# Changing a minibinder against an HNH endonuclease

The target was an HNH endonuclease from Synechococcales.

Target sequence: MDTSPPAWLPETAARTYPGWVQRKAVTLCKRDQKRGGSSNVQEYRIAIHNAVVASGGLDHWTGEQLDWHLIGTYDNREAEAGSGAHKKLYALLPTIDHHSNLPEPNFVICAWRTNDAKHDMTPEELVEFCRRVIAHAEAKTASVADCG

Starting binder: MSELERAVAEVDEYLLNWMPSEESAPRRAELKAYAIRVIGEYRQDPAAQADPVSQDQYETLVNHLRNLIILDSDDDDADDDDDFFVLR

In silico complex, binder last:
Amino acid sequence: MDTSPPAWLPETAARTYPGWVQRKAVTLCKRDQKRGGSSNVQEYRIAIHNAVVASGGLDHWTGEQLDWHLIGTYDNREAEAGSGAHKKLYALLPTIDHHSNLPEPNFVICAWRTNDAKHDMTPEELVEFCRRVIAHAEAKTASVADCG
Amino acid sequence: MSELERAVAEVDEYLLNWMPSEESAPRRAELKAYAIRVIGEYRQDPAAQADPVSQDQYETLVNHLRNLIILDSDDDDADDDDDFFVLR
């Protein structure tokens, strides 16, 4: 199997990794079907693995070190019972994101938090959105200082 | 070749070659029933449960069953990060 865990994975994550890759491949393949996808699960598995290796364990957008110990541990039932604290603990959970938003097996790896924030934005839209957030926050801080 | 080994191999071949298609649903249902039966037999077999090789095959087959169930689901918005799967 050409999806052997990268050497930099912690031991517990390495054990979970093959099943995690396969489950993500099945889910993404099925999801892409409804958008006209035509690739099989094996192609998705290979693409996910290649994205993981290429990431070196880091978020594609922010460069943050992802918490690979979290793969295979997320429990939706506990998350539904919590007040949101559960999801904050999983902010750096590795997730798989389409590079181009096309229904094809071409992926990058990012934190769950990053994936949620990016939503369906293009790379250019994401950068611009972040610039606007920063600029406005800084303007508020400058305005408060001026009023002080 | 053990029954676990056969079931893992048959489901693996089906899953790896799965493409968006409506025509494989009867085969998928057949494999789900097969996986469920073999899992049940393992859970009643203490000797198999003591064997590390059979333990690994069992875990793989449970993951395969989960994937077959995912392919049957109409809920495309299910949280794909949910790693919890309880098999009874």

Every structure and every verdict on binding here came from a computed prediction, not a measurement.

1. The first mutant combined M19Y, I70Q and S73Y, and scored far below the starting design, which remained the baseline. In that design, the binder's Met19 rested against target Asn40 and its Ile70 against target Arg23 and Val26, while the backbones of Ile70 and Ser73 hydrogen-bonded to target Lys30. The mutant could not be placed reliably on the target, so no new contacts explained the drop.

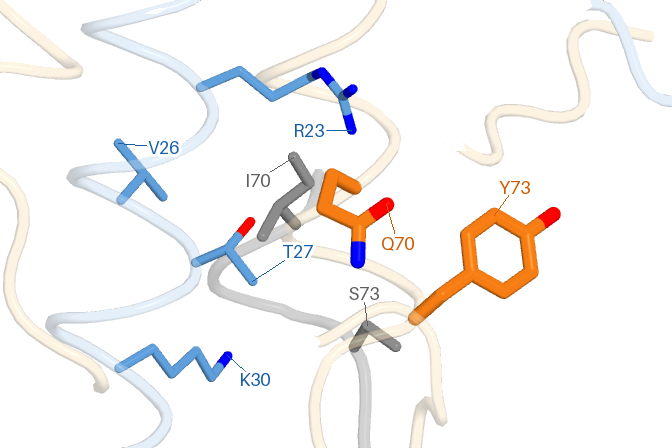
I70Q and S73Y near target Arg23, Val26, Thr27 and Lys30, with old side chains gray, new ones orange and target residues blue. The close-ups each come from a single predicted structure, whose polar contacts are dashed; the text counts only contacts that most of the models share.

2. D81E scored above the baseline and was carried forward. In the binder's acidic tail, Asp81 had formed a salt bridge with target Lys24, touched Leu93 and hydrogen-bonded to Trp112. Glutamate kept the salt bridge and, in place of the hydrogen bond, lay against target Leu93, Thr95 and Trp112 together. Its extra methylene probably let it cover more surface without giving up the charge pair.

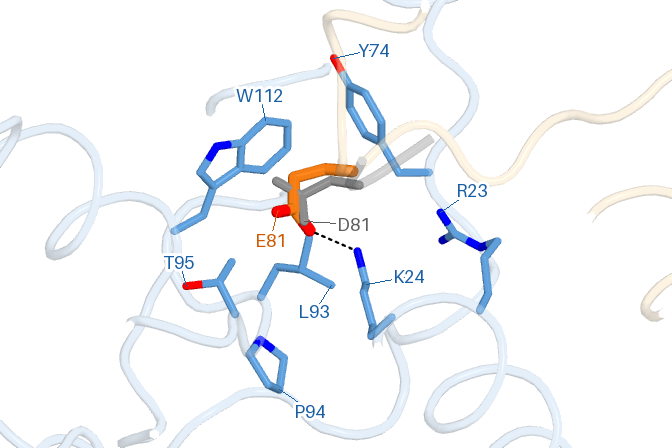
D81E among target residues including Lys24, Leu93, Thr95 and Trp112.

3. Next door, D80N scored below the baseline. The binder's Asp80 had made a salt bridge with target Arg31 and backbone hydrogen bonds to target Arg23 and Lys24. Asparagine, similar in shape but neutral, only grazed Lys24 and Arg31, and binder Glu81 lost touch with target Thr95. Removing the charge seemed to loosen the tail from this basic patch.

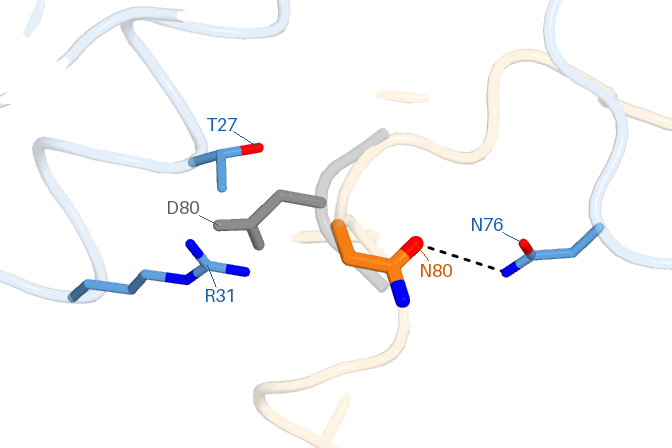
D80N with target Thr27, Arg31 and Asn76.

4. With W18Y, the design scored far below the baseline. Trp18, in the loop after the binder's first helix, had nestled against target Cys29, Lys30 and Val41 and shared a backbone hydrogen bond with Val41. Tyrosine still reached Cys29 and Val41 but lost both Lys30 and the hydrogen bond. The larger indole ring may have been needed to fill the site and hold the backbone in place.

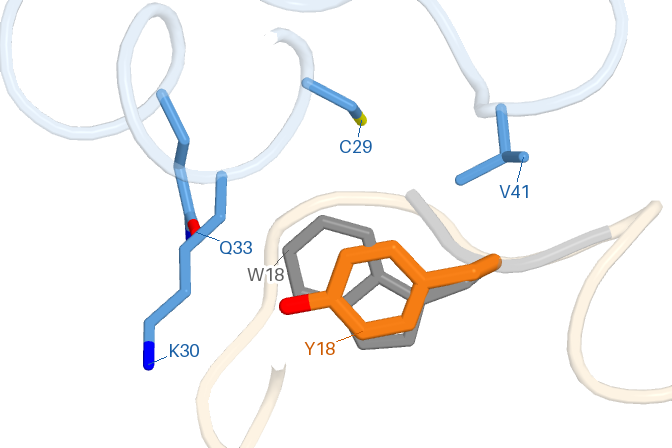
W18Y beside target Cys29, Lys30, Gln33 and Val41.

5. N67S, D75N and F84Y together scored below the baseline. On the binder's fourth helix, Asn67 had leaned on target Val26, whereas serine only brushed that area. Binder Phe84 had touched target Asp75 and Arg77, but tyrosine found no lasting partner, and binder position 75 had none before or after. The binder also shifted, gaining contacts through Asn63 and Ile70 while its Asp80 let go of target Arg23, Lys24 and Arg31. No single change could be blamed.

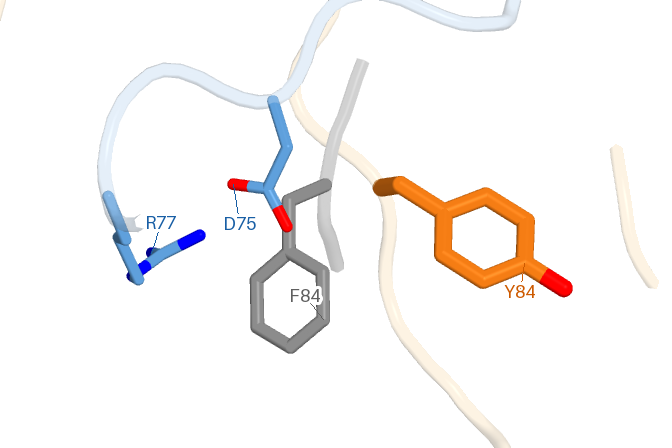
F84Y with target Asp75 and Arg77.

6. The mutant carrying E59D, N67H and D75A scored far below the baseline. Of the three original binder residues, only Asn67 had a consistent contact, with target Val26. That made the bulkier histidine a reasonable suspect, but the prediction gave no dependable arrangement of the complex in which to check it.

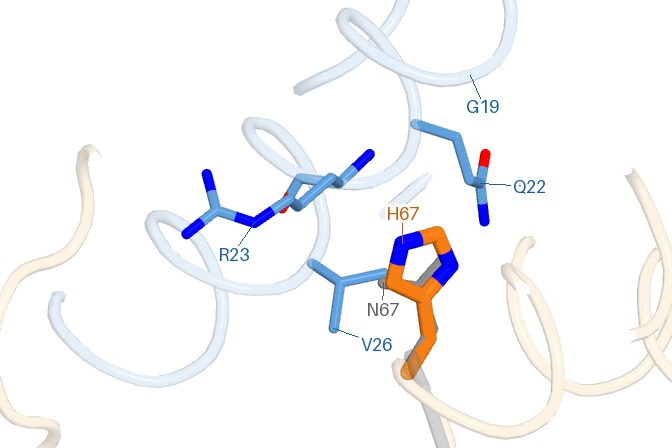
N67H near target Gly19, Gln22, Arg23 and Val26.

7. D12T, M19R and D80N scored above the baseline, and all three were kept. The binder's Arg19 preserved methionine's contact with target Asn40 and added a hydrogen bond to the backbone of target Ser38. Binder position 12 made no steady contact either way, and Asn80 again gave up the salt bridge with target Arg31. Since D80N had hurt on its own, the arginine was the likeliest source of the gain, although this mutant did not isolate it.

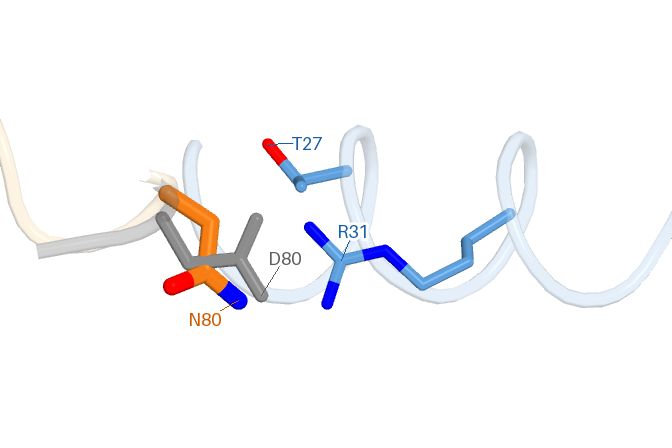
D80N beside target Thr27 and Arg31.

8. D79P scored below the new baseline. The binder's Asp79 had only skimmed target Asn76 and Trp112, and proline made no stable contact at all. Farther away, binder Ile70 came off target Arg23. Proline may have restricted the tail's backbone unhelpfully, but such faint local contacts explained little.

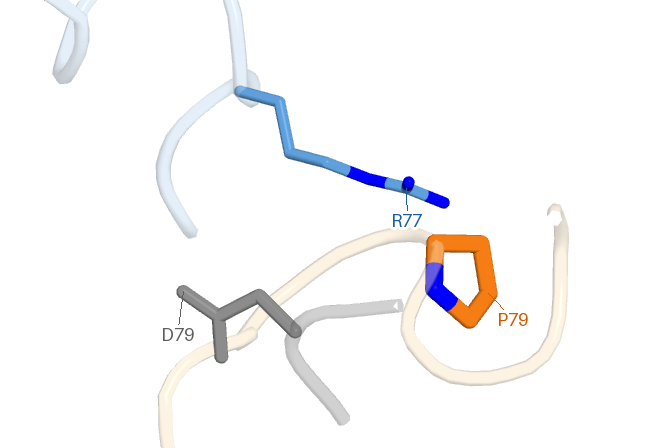
D79P near target Arg77, with the old binder laid onto the new pose.

9. A single change, R19N, scored far below the baseline. Asparagine at this binder loop position lost both the hydrogen bond to target Ser38 and the packing against target Asn40, leaving just a glancing touch on Ser38. Asparagine can donate hydrogen bonds too, so the problem was probably reach: it is much shorter than arginine, and shorter than the original methionine.

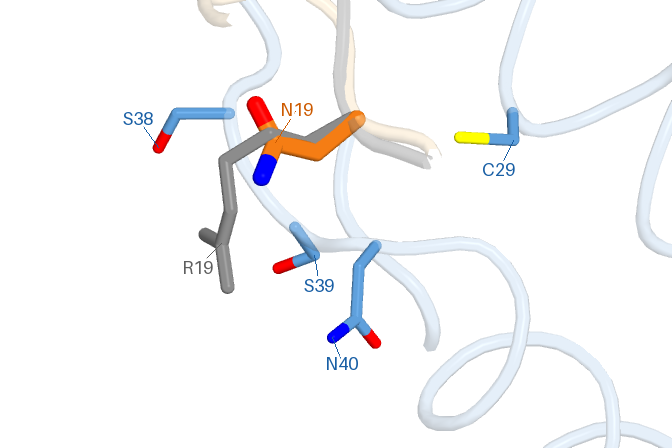
R19N with target Cys29, Ser38, Ser39 and Asn40.

10. L15F, in the binder's first helix, scored far below the baseline. Leu15 had hardly met target Gln22 and Val41, while phenylalanine settled against Val26 and Val41. Its neighbors fared worse, however. Binder Leu16 lost its backbone hydrogen bond with target Gln42 and its contact with Arg45, and binder Trp18 lost target Lys30. The ring apparently gained its own packing by displacing more valuable interactions.

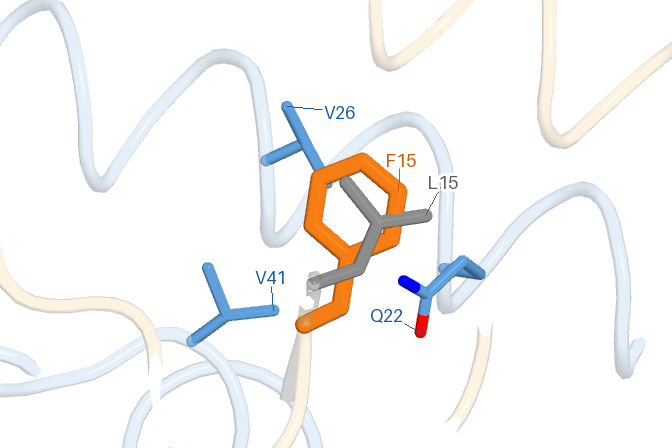
L15F next to target Gln22, Val26 and Val41.

11. Combining H64N, N67S and A78P gave a mutant that scored above the baseline and replaced it. Binder His64 had lacked a steady partner, and Asn67 had rested on target Val26. Now Asn64 and Ser67, about one helical turn apart, both hydrogen-bonded to target Gln22. Binder Asn63 also gained contact with target Gly19, and binder Ile70 with target Thr27, while Pro78, like the alanine before it, only grazed target Arg31. Smaller polar side chains may have let the helix sit closer. N67S had also been in the lower-scoring fifth mutant, so the credit belonged to the combination.

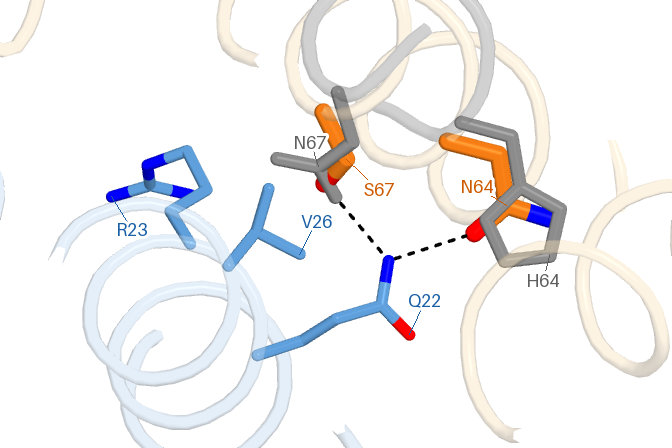
N67S and H64N with target Gln22, Arg23 and Val26.

12. R19Q, R66L and D77L scored far below the baseline. The binder's Gln19 still touched target Asn40 but lacked the hydrogen bond to Ser38. Binder Leu66 stayed against target Arg23 while removing a close pairing of positive charges, and Leu77 kept the backbone hydrogen bond to target Arg31. Elsewhere, binder Glu81 lost its salt bridge with target Lys24 and its contact with Leu93. The losses at positions 19 and 81 plausibly outweighed any relief from repulsion.

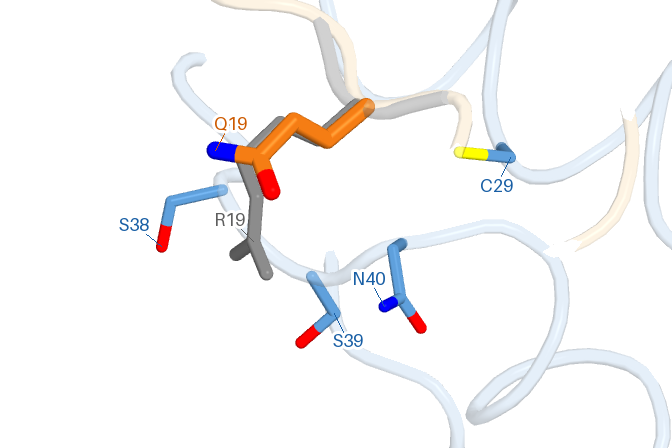
R19Q beside target Cys29, Ser38, Ser39 and Asn40.

13. The trio S67W, L71D and E81Y scored far below the baseline. No trustworthy pose emerged, so only the old contacts offered clues. The binder now had a large ring where Ser67 had bonded to target Gln22, a charge where Leu71 had covered target Val26 and Lys30, and no charge where Glu81 had paired with target Lys24. Any of these could have been costly.

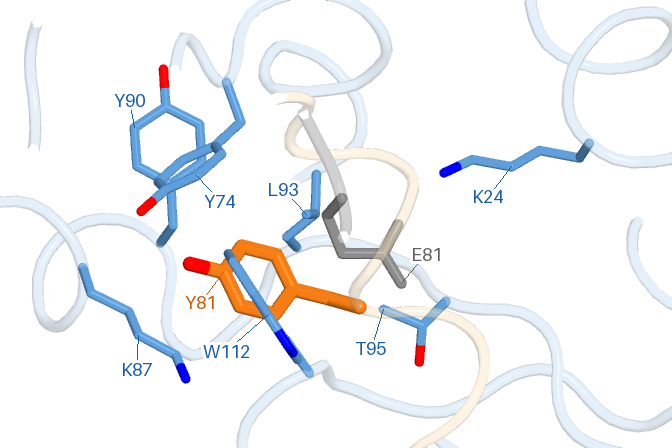
E81Y laid onto the earlier design's pose, near target residues including Lys24, Leu93, Thr95 and Trp112.

14. With P20L, N63T and E81V, the mutant scored below the baseline. Binder Leu20 kept proline's contacts with target Gln33 but not with Cys29 or Ser38. Binder Thr63 still touched target Gly19 but lost the hydrogen bond to Arg23. Binder Val81, short and uncharged, retained only target Trp112. The pose moved as well, separating binder Asp82 from target Asn76. Contacts thinned at all three sites, so the cost could not be assigned to one.

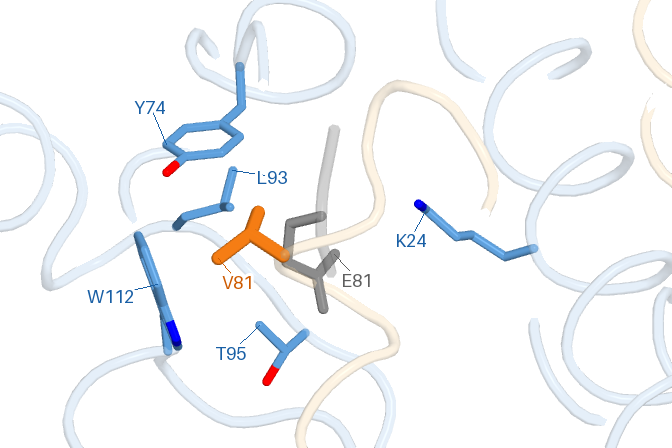
E81V with target Lys24, Tyr74, Leu93, Thr95 and Trp112.

15. On its own, S67H scored far below the baseline. Histidine traded serine's hydrogen bond to target Gln22 for packing against Gln22, Arg23 and Val26. Along the same helix, binder Asn63 lost its contact with target Gly19 and its hydrogen bond to Arg23, and binder Ile70 also left Arg23. The ring probably wedged the helix out of position, a reading that fit both earlier mutants with histidine or tryptophan here.

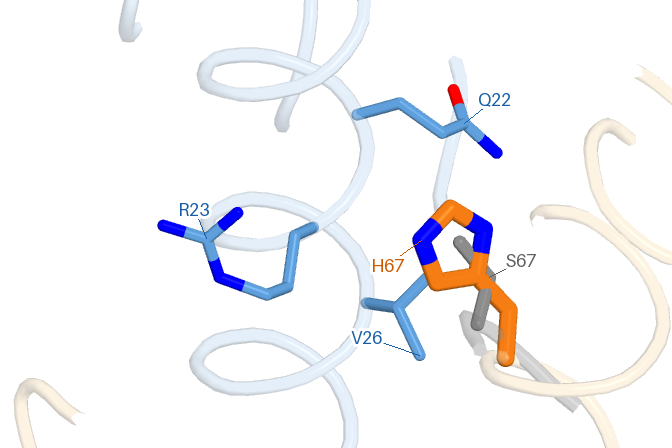
S67H beside target Gln22, Arg23 and Val26.

16. D76A scored about level with the baseline and was not kept. The binder's Asp76 had formed a salt bridge with target Lys34, whereas alanine made only light contact with target Thr27 and Arg31. The surrounding loop swapped backbone hydrogen bonds: binder Ser73 and Asp77 lost theirs to target Lys30 and Arg31, while binder Asp74 and Pro78 gained new ones to target Lys34 and Lys24. That exchange may have offset the missing salt bridge.

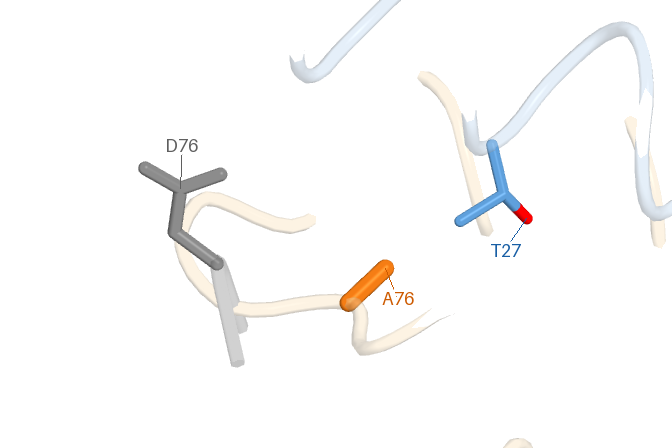
D76A near target Thr27, with the old binder laid onto the new pose.

17. W18Y, I70E and D83A together scored far below the baseline. Binder Tyr18 again lost target Lys30, while Glu70 formed a salt bridge with that lysine but gave up isoleucine's contacts with target Arg23 and Thr27. Binder Ala83 lost aspartate's salt bridge with target Arg23 and its backbone hydrogen bond with Tyr74. The binder shifted, its Asp82 taking over Arg23 and its Ser67 releasing target Gln22. W18Y had been very damaging alone, so the cost of the other two changes remained unclear.

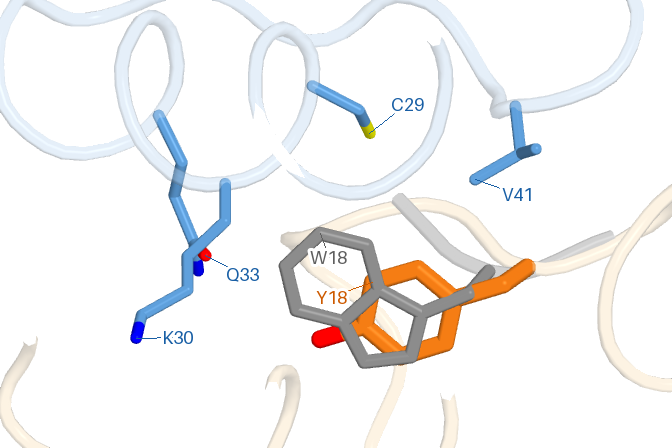
W18Y with target Cys29, Lys30, Gln33 and Val41.

The best design overall was mutant 11, which carried D12T, M19R, H64N, N67S, A78P, D80N and D81E. It scored far above the starting design, and its interface was predicted with confidence.

Final binder: MSELERAVAEVTEYLLNWRPSEESAPRRAELKAYAIRVIGEYRQDPAAQADPVSQDQYETLVNNLRSLIILDSDDDDPDNEDDFFVLR

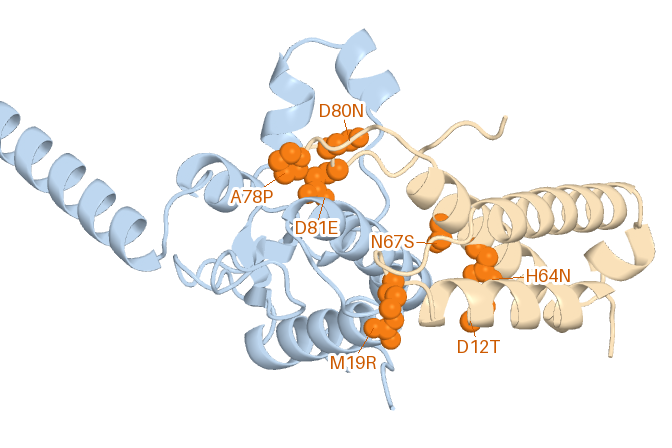
The whole final complex, with the target pale blue, the binder pale orange and the side chains that differ from the start as orange spheres.

The predictions favored a binder that held this target in three places. The first was the end of the binder's first helix and the following loop, where Leu16 and Trp18 made backbone hydrogen bonds with target Gln42 and Val41, and Pro20 met target Gln33. Tryptophan was strongly preferred to tyrosine at position 18. Position 19 did best with arginine, a hydrogen-bond donor long enough to reach target Ser38.

The second was the binder's fourth helix. Here the predictions favored small polar side chains, Asn64 and Ser67, facing target Gln22, with binder Asn63 bonding to target Arg23. The binder's hydrophobic Ile70 and Leu71 covered target Val26, although they were only ever changed alongside other residues.

The third was the binder's acidic tail, where Glu81 paired with target Lys24 while lying against Leu93, Thr95 and Trp112, and binder Asp83 paired with target Arg23. Placement seemed to matter more than total charge, since glutamate beat aspartate at position 81 and binder Asp76 was dispensable.

The predictions argued against a short side chain at binder position 19, proline at 79, and rings at 15 or 67, where new local packing came with the loss of neighboring hydrogen bonds.